The target is a BTB domain-containing protein from the Fusarium fujikuroi species complex, possibly a single domain of it: MDFEPAVVKAMTLFLYCFDYESPADSSAMMFHAKVYQIADKYDIEALKRLAAMKYRTSIEAGWEMDSFPDAIALAYTITPSGDRGLRDIAVEITLKRLGKLMTQDTFCGMMRDNPEIAADIIRLTNRTCERVREYKCRTCTRVFLLGFPEFEEPYQLHYCPCCDTHHSSWRPEAGR

The starting design is a 67-residue minibinder: MKRFEDLSKEEFEEAKKEMLRVVRKIKEEGDEELLEIILEVLPEGAEEAKSNPERYEAFEELLKAIR

Modelled complex:
């Protein structure tokens, strides 16, 4: 049997109750990742989505906890390479906190042991940098750098971050 | 999220179908330990469903299907 009894119980209860709870005596991050795994094995799509949501909530709240590096590594251990359901969450939260996480010996050790995770973080950082453009406010003339997701236009930039003046459109400075 | 006794008839019947599908796949894989854990959980659900005879009968049906 590949799953802890508590994980099997969570799957069984979900099929009747559409919810589950992590045991009080275990890491919630680790538990939700394992529920994701069993849900994937038995093709229970609704449970996969719920487990991913609970995983996100738990690592957002607990990124400073001792179990956080293990929970990130587990997302890569239990999912096949084509399944980004936990991996994208893990990389996103890690990138948001990377400056502090890199000061922790346990986190750095996890990164050394799991180079695929480090590669994903670098890939995400590089994609963000490639879309960074220089903008100049027409009112206060200050220059700032902003990046937008690939299929978004800067029309969501409505106010200068420096002087708060409203502009209906923004164009990047002579970018290459 | 819904509690067990809060499920509609339609939701309960769908959950039963999914449980039977999962049990069939586990039996095909031959995982006896996993089946034993499911069998341990189902009576707990039946205890909570005692006030609903239809759901109690559904648990008996699932137990029979697992054997």
């Amino acid at each position: 049997m590949d799953f802890e009894p508590a994980v099997v119980k969570a799957m069984t209860l979900f099929l009747y109750c559409f919810d589950y709870e992590s045991p009080a005596d275990s890491s919630a991050m680790m538990f939700h990742a394992k529920v994701y795994q069993i849900a994937d094995k038995y093709d229970i799509e609704a449970l996969k989505r719920l487990a991913a949501m609970k995983y996100r909530t738990s690592i957002e709240a607990g990124w400073e906890m001792d179990s956080f590096p293990d929970a990130i590594a587990l997302a890569y251990t239990i999912t096949p390479s084509g399944d980004r359901g936990l991996r994208d969450i893990a990389v996103e939260i890690t990138l948001k906190r990377l400056g502090k996480l890199m000061t922790q010996d346990t986190f750095c050790g996890m990164m050394r042991d799991n180079p695929e995770i480090a590669a994903d973080i670098i890939r995400l950082t590089n994609r963000t940098c490639e879309r960074v453009r220089e903008y100049k406010c027409r009112t206060c003339t200050r220059v700032f750098l902003l990046g937008f997701p690939e299929f978004e236009e800067p029309y969501q930039l409505h106010y200068c971050p420096c002087c708060d003046t409203h502009h209906s459109s923004w164009r990047p400075e002579a970018g290459r | 999220m819904k509690r067990f006794e809060d499920l509609s008839k339609e939701e309960f019947e769908e959950a039963k179908k999914e449980m039977l599908r999962v049990v069939r796949k586990i039996k095909e894989e031959g995982d006896e330990e996993l089946l034993e854990i499911i069998l341990e959980v189902l009576p707990e659900g039946a205890e909570e469903a005692k006030s609903n005879p239809e759901r109690y009968e559904a648990f008996e049906e699932l137990l029979k299907a697992i054997r």

The site includes a helical stretch of the target bearing Pro5, Val8, Lys9, Met11, Thr12, Leu13, Leu15, Tyr16 and Cys17, flanked by loops that carry Met1 and Phe18. Target Lys41, Tyr42, Asp43 and Ile44 add a patch of charged and hydrophobic groups. The binder meets this surface mainly through its first two helices.

All structures and binding effects here come from computation, not from measurement. Each design is compared with the template, the best design so far. Below, residues belong to the binder unless marked as the target's.

## Design 1

What does Lys2Phe + Glu18Arg + Val41His do to the starting design? Val41, in helix 2, rests against target Lys9, Thr12 and Leu13, while Lys2 and Glu18 only graze target Cys17 and Leu15, respectively.

The design ranks worse, and its placement on the target is uncertain. A larger, polar histidine may fit poorly in valine's place, but the other substitutions could also contribute.

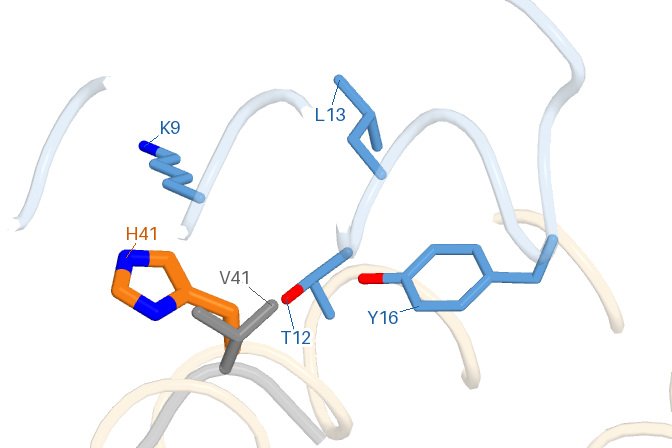
Val41His beside target Lys9, Thr12, Leu13 and Tyr16, with the old side chain gray, the new one orange and target residues blue. Each close-up shows one of several predicted models, with close polar atoms joined by dashes; the text counts only contacts that most of the models share.

## Design 2

How does Phe4Leu + Arg21Gln + Val41Ile fare? Besides Val41, this alters Phe4, a loop residue lying on target Tyr16, and Arg21 of helix 1, which hydrogen-bonds to the backbone of target Tyr42 and Asp43.

It comes out far behind in the prediction. No reliable pose emerges, so the cause is unclear: glutamine's shorter reach, the missing ring and isoleucine's extra bulk are all candidates.

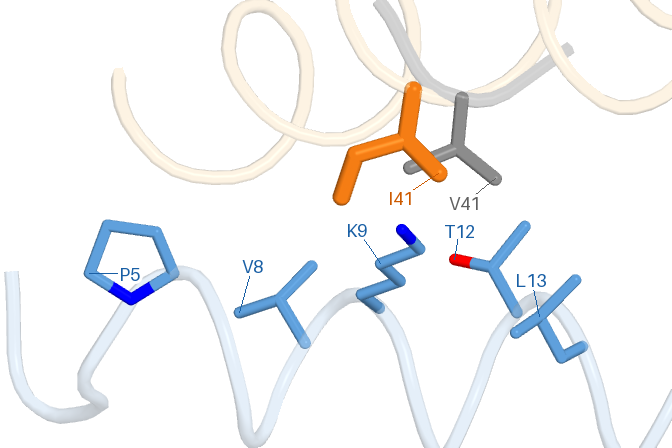
Val41Ile with target Pro5, Val8, Lys9, Thr12 and Leu13.

## Design 3

What follows from Leu7Trp + Glu33Asp + Ile37Asn? Loop residue Leu7 touches target Phe18. In helix 2, Glu33 touches target Met1, and Ile37 covers target Met1, Pro5 and Val8.

This combination ranks worse. Trp7 spreads over target Tyr16, Cys17 and Phe18, but Asn37 keeps only target Val8, and both Asp33 and Leu34 part from target Met1. The packing lost along helix 2 probably outweighs anything tryptophan adds.

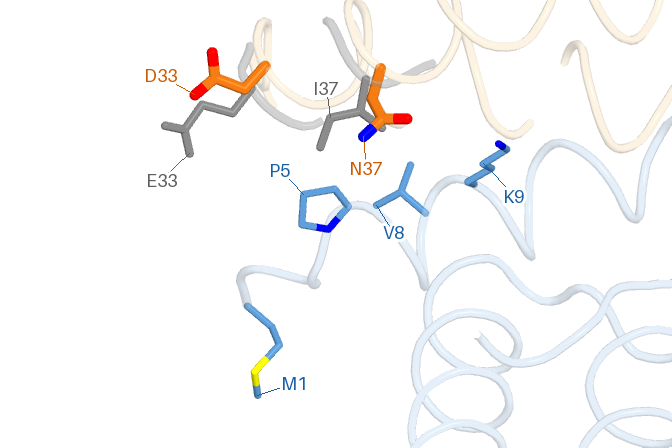
Ile37Asn and Glu33Asp near target Met1, Pro5, Val8 and Lys9.

## Design 4

Where does Ala15Trp + Met19Tyr + Leu62Ile land? In helix 1, Ala15 brushes target Leu15 and Tyr16, and Met19 lies against both as well as target Thr12. Leu62, in helix 3, has no lasting target contact.

It lands behind the template, without a dependable predicted pose. Two large rings a helical turn apart may crowd this surface, though neither is tested alone.

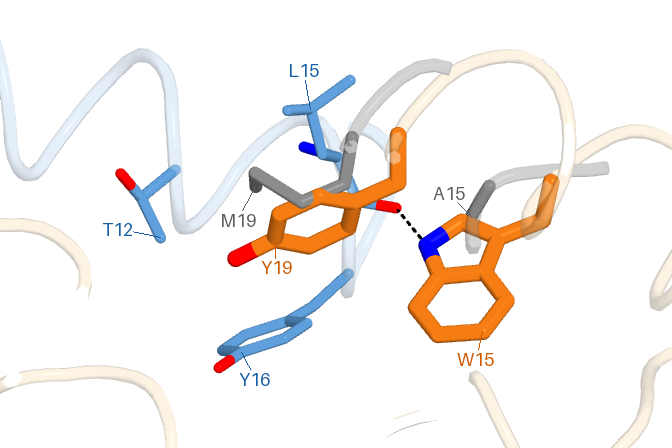
Met19Tyr and Ala15Trp facing target Thr12, Leu15 and Tyr16.

## Design 5

What is the effect of Glu29Val? The glutamate, in helix 1, forms a salt bridge with target Lys41.

The design ranks worse. Val29 makes no steady target contact, Lys25 loses its hydrogen bond to the backbone of target Lys41, and Val41 leaves target Leu13. The likely reason is that a short, uncharged side chain cannot replace the charge pair.

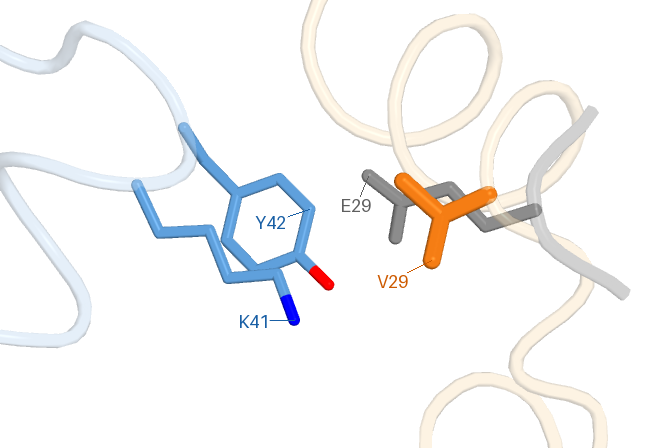
Glu29Val beside target Lys41 and Tyr42.

## Design 6

How does Leu34Ala compare? Leu34 projects from helix 2 onto target Met1, Val8 and Tyr42.

It ranks better and becomes the template. Ala34 only skims target Met1 and Val8, and Lys25 loses its hydrogen bond to the backbone of target Lys41, so the contacts do not explain the gain. Perhaps leucine crowds this spot, and a small, helix-friendly alanine lets the binder settle.

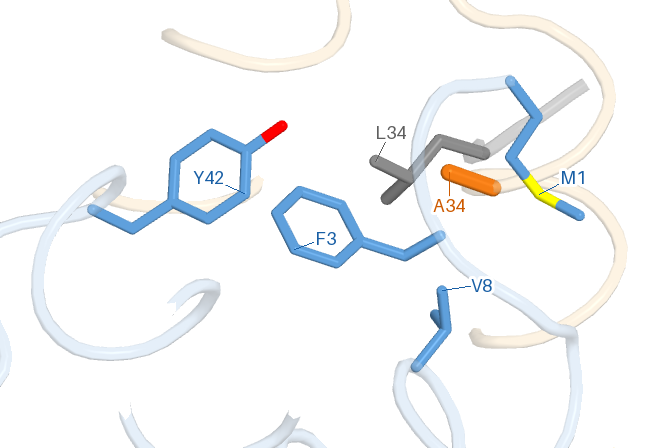
Leu34Ala among target Met1, Phe3, Val8 and Tyr42.

## Design 7

Does Lys25Arg make a difference? In the template, this helix 1 lysine leans on target Tyr42 and forms a salt bridge with target Asp43.

Arginine comes out ahead in the prediction and is carried forward. It keeps both interactions and restores the hydrogen bond to the backbone of target Lys41, while Leu42 gains contact with target Thr12. Its broad guanidinium group probably serves a carboxylate and a backbone carbonyl together more easily than lysine's amine can.

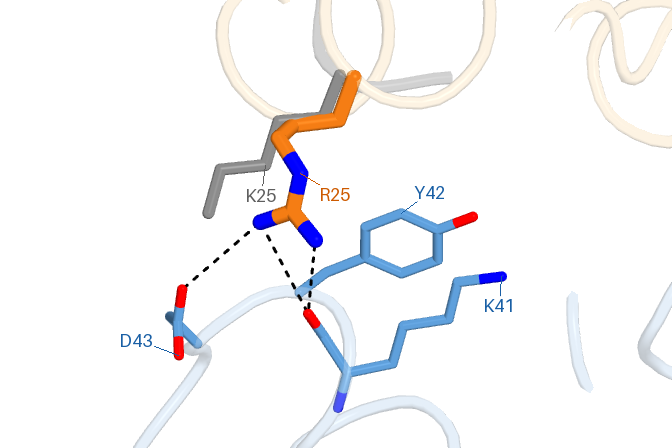
Lys25Arg with target Lys41, Tyr42 and Asp43.

## Design 8

What happens with Phe59Leu? Phe59 reaches from helix 3 to target Tyr16.

The design ranks worse. Leu59 still touches that tyrosine, but other contacts shift: Ile38 replaces Leu42 on target Thr12, and the Val41 backbone hydrogen-bonds to target Tyr16. An aromatic partner may suit the tyrosine better, although the contacts leave this unsettled.

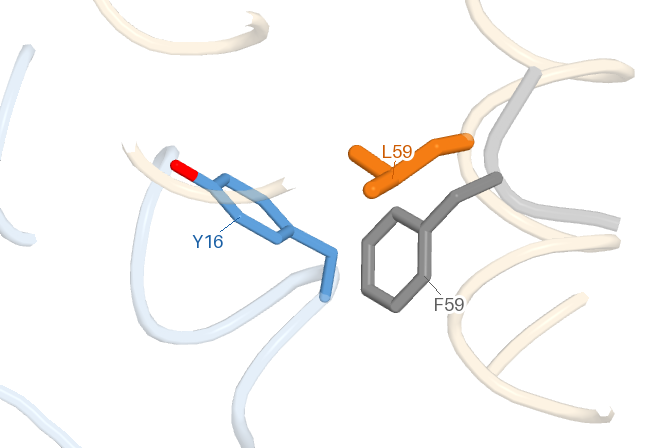
Phe59Leu at target Tyr16, with the old binder laid onto the new pose.

## Design 9

How does Lys2Leu + Arg21Ala + Val41Glu turn out? Loop residue Lys2 now touches target Cys17 and Phe18, with a backbone-to-backbone hydrogen bond to the former. Arg21 bonds to the backbone of target Tyr42 and Asp43, and Val41 sits on target Lys9, Thr12 and Leu13.

It ranks far worse, and the binder cannot be placed with confidence. Alanine cannot make arginine's side-chain hydrogen bonds, and burying glutamate may be costly even near target Lys9. The share of each substitution is unknown.

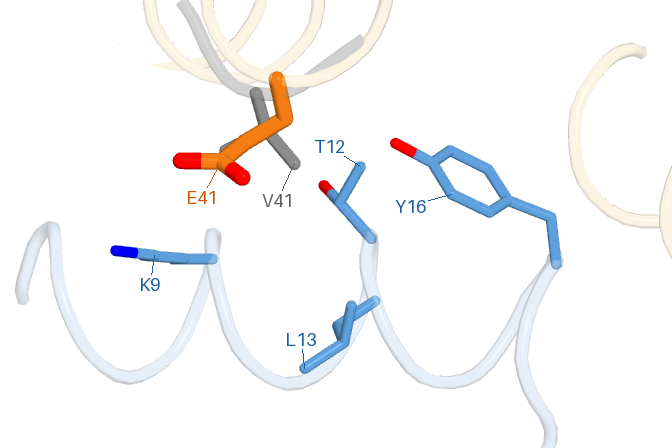
Val41Glu with target Lys9, Thr12, Leu13 and Tyr16.

## Design 10

What does Val22Thr do? Val22, in helix 1, nestles against target Met11 and Tyr42.

The prediction puts it far behind. Thr22 hydrogen-bonds to the backbone of target Tyr42 and touches target Tyr42 and Ile44, but loses target Met11. Although the two side chains are similar in shape, the new bond probably fails to repay the cost of putting a hydroxyl in hydrophobic surroundings.

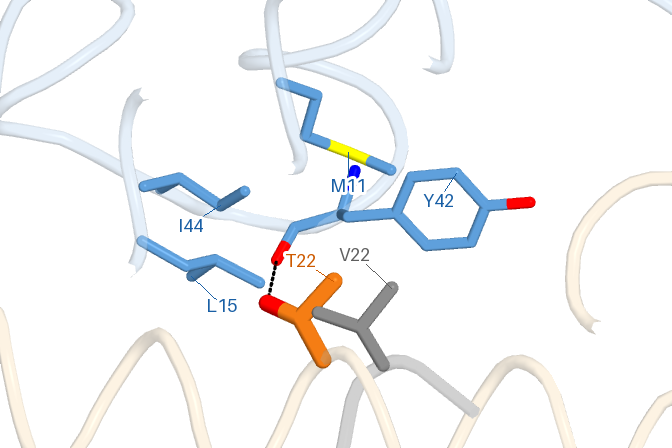
Val22Thr among target Met11, Leu15, Tyr42 and Ile44.

## Design 11

Where does Leu7Ile + Arg25Tyr + Ile26Gln rank? Leu7 touches target Phe18, Arg25 engages target Lys41, Tyr42 and Asp43, and its neighbour Ile26 rests on target Tyr42.

It ranks far worse and yields no trustworthy pose. Tyrosine cannot supply arginine's salt bridge, and glutamine makes a hydrophobic contact polar. Either could matter, as could the altered branching at position 7.

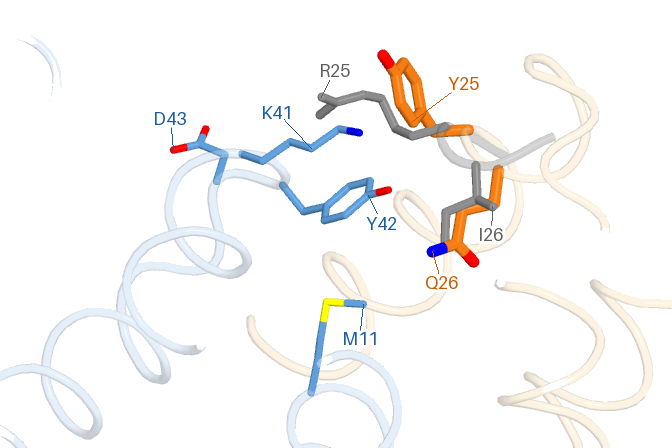
Arg25Tyr and Ile26Gln near target Met11, Lys41, Tyr42 and Asp43.

## Design 12

What comes of Asp31Pro? Asp31 lies in the loop between helices 1 and 2, touching target Met1.

This design comes out behind in the prediction. Pro31 keeps that contact, but Glu29 loses its salt bridge with target Lys41 and its hydrogen bond to target Tyr42. Proline's constrained backbone may reshape the loop enough to displace the glutamate.

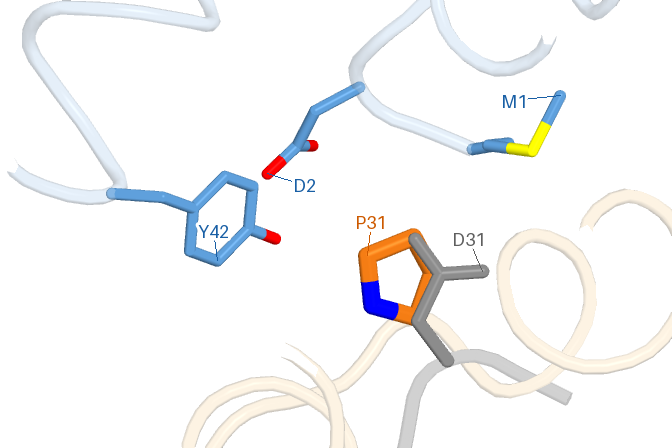
Asp31Pro beside target Met1, Asp2 and Tyr42.

## Design 13

How does Ile26Val fare? It removes one carbon from a helix 1 side chain that rests on target Tyr42.

Valine ranks worse. It still reaches the tyrosine, but Glu29 no longer hydrogen-bonds to that residue, and Ala15 replaces Glu11 on target Phe18. Isoleucine's extra bulk may help hold helix 1 in position.

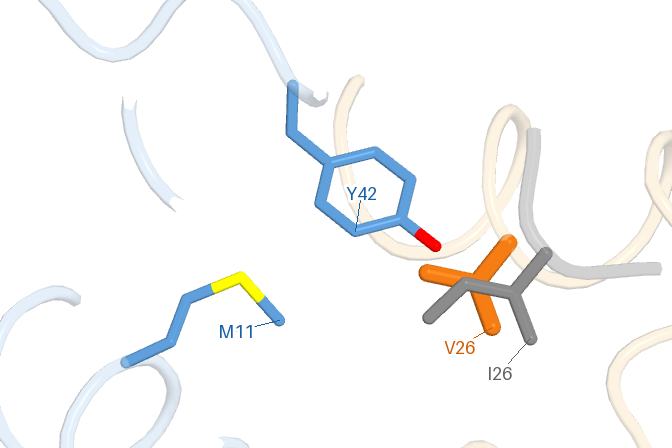
Ile26Val with target Met11 and Tyr42.

## Design 14

What is the effect of Met19Thr + Ile37Val + Lys50Arg? Met19 lies on target Thr12, Leu15 and Tyr16, and Ile37 now covers target Pro5, Val8 and Lys9. Loop residue Lys50 has no steady target contact.

The design ranks far better, and all three substitutions enter the template. Thr19 trades methionine's packing for a hydrogen bond to target Tyr16, Val37 keeps isoleucine's partners, and Arg50 stays unengaged. Glu18 also settles onto target Leu15. Smaller side chains may allow a closer fit, aided by the new bond, but no single substitution can be credited.

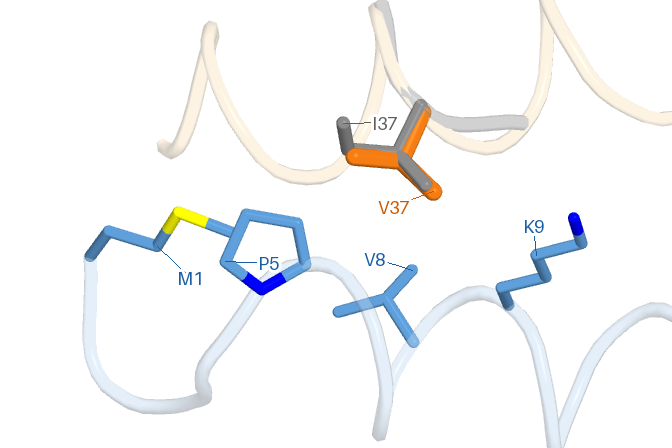
Ile37Val near target Met1, Pro5, Val8 and Lys9.

## Design 15

How does Phe4Tyr + Val41Thr + Ala65Glu compare? Phe4 now touches target Leu13, Tyr16 and Cys17, and Val41 remains on target Lys9, Thr12 and Leu13. Ala65, in helix 3, makes no lasting target contact.

It falls far behind in the prediction. Tyr4 retains only target Tyr16, Thr41 keeps valine's neighbours, and Glu65 finds no target partner. Hydroxyls added at two hydrophobic positions are a plausible cause, though this design cannot separate their effects.

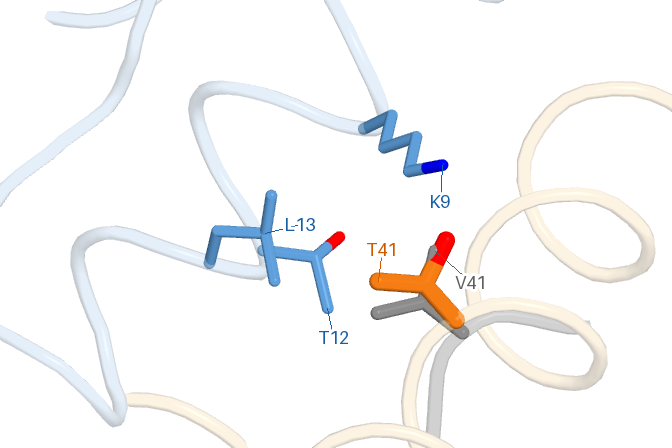
Val41Thr against target Lys9, Thr12 and Leu13.

## Design 16

What does Val41Thr do alone? It swaps a methyl for a hydroxyl where valine meets target Lys9, Thr12 and Leu13.

It ranks far worse, so this substitution is enough for a large setback. Thr41 touches the same residues, but Lys2 loses its backbone bond to target Cys17, Phe4 leaves target Leu13, and Glu18 leaves target Leu15. The position seems to need valine's nonpolar surface as well as its shape.

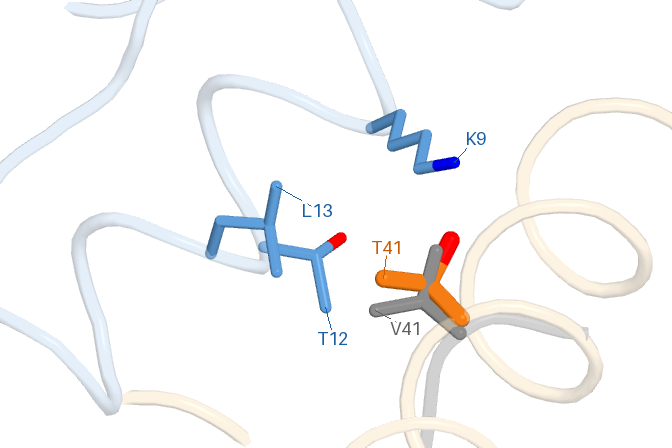
Val41Thr as a lone substitution, with target Lys9, Thr12 and Leu13.

## Design 17

Where does Phe4Tyr + Ser51Asn + Glu57Asp land? Phe4 contacts target Leu13, Tyr16 and Cys17, whereas Ser51 in a loop and Glu57 in helix 3 have no steady target partners.

The prediction places it far behind the template. Tyr4 again keeps only target Tyr16, Lys2 parts from target Cys17, and Leu7 leaves target Tyr16. Since Asn51 and Asp57 remain unengaged, the added hydroxyl is the likeliest cause, although it is not isolated.

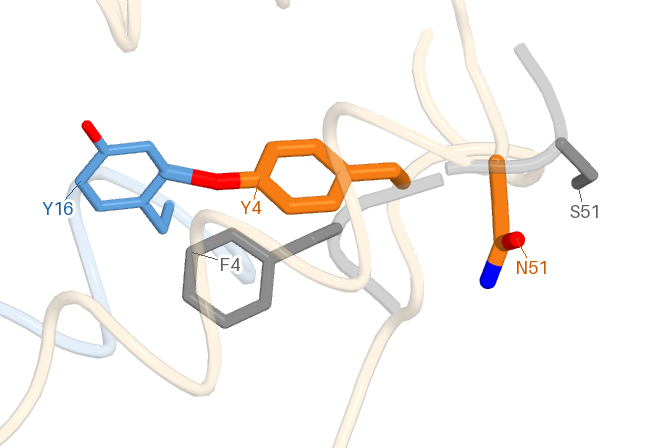
Phe4Tyr and Ser51Asn with target Tyr16, the old binder laid onto the new pose.

The best overall is design 14, which carries Met19Thr + Lys25Arg + Leu34Ala + Ile37Val + Lys50Arg and ranks far better than the start, with a confidently predicted interface. Its sequence is: MKRFEDLSKEEFEEAKKETLRVVRRIKEEGDEEALEVILEVLPEGAEEARSNPERYEAFEELLKAIR

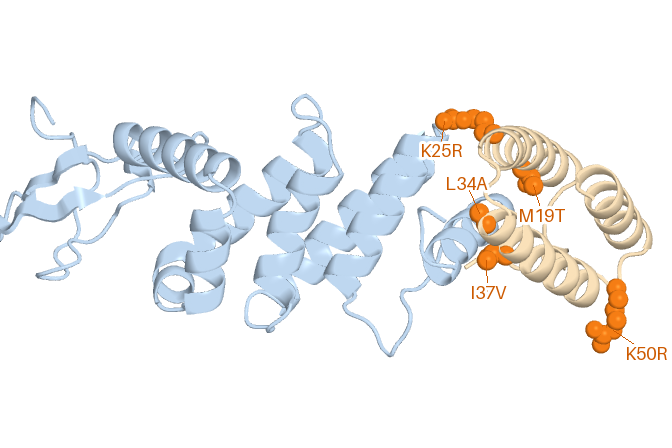
The final complex, with the target pale blue, the binder pale orange and side chains that differ from the start as orange spheres.

Along the target's helix, the predictions favor compact side chains: Ala34 on target Val8, Val37 on target Pro5, Val8 and Lys9, and especially nonpolar Val41 on target Lys9, Thr12 and Leu13. Around target Tyr16, they favor the rings of Phe4 and Phe59 and a hydrogen bond from Thr19, with the Lys2 backbone bonded to target Cys17 nearby. Thr19 and Val37 are supported only as part of a combined change.

At target Lys41, Tyr42 and Asp43, the predictions favor hydrophobic Val22 and Ile26 against the tyrosine, surrounded by long charged side chains. Arg21 and Arg25 bond to the target's backbone, Arg25 pairs with target Asp43, and Glu29 pairs with target Lys41.

The clearest thing to avoid is a polar threonine at position 22 or 41, and probably tyrosine at position 4. The predictions also disfavor valine at 29, proline at 31, and smaller side chains at 26 or 59. More contact is not always better, however, since alanine at 34 comes out ahead of leucine while touching less of the target.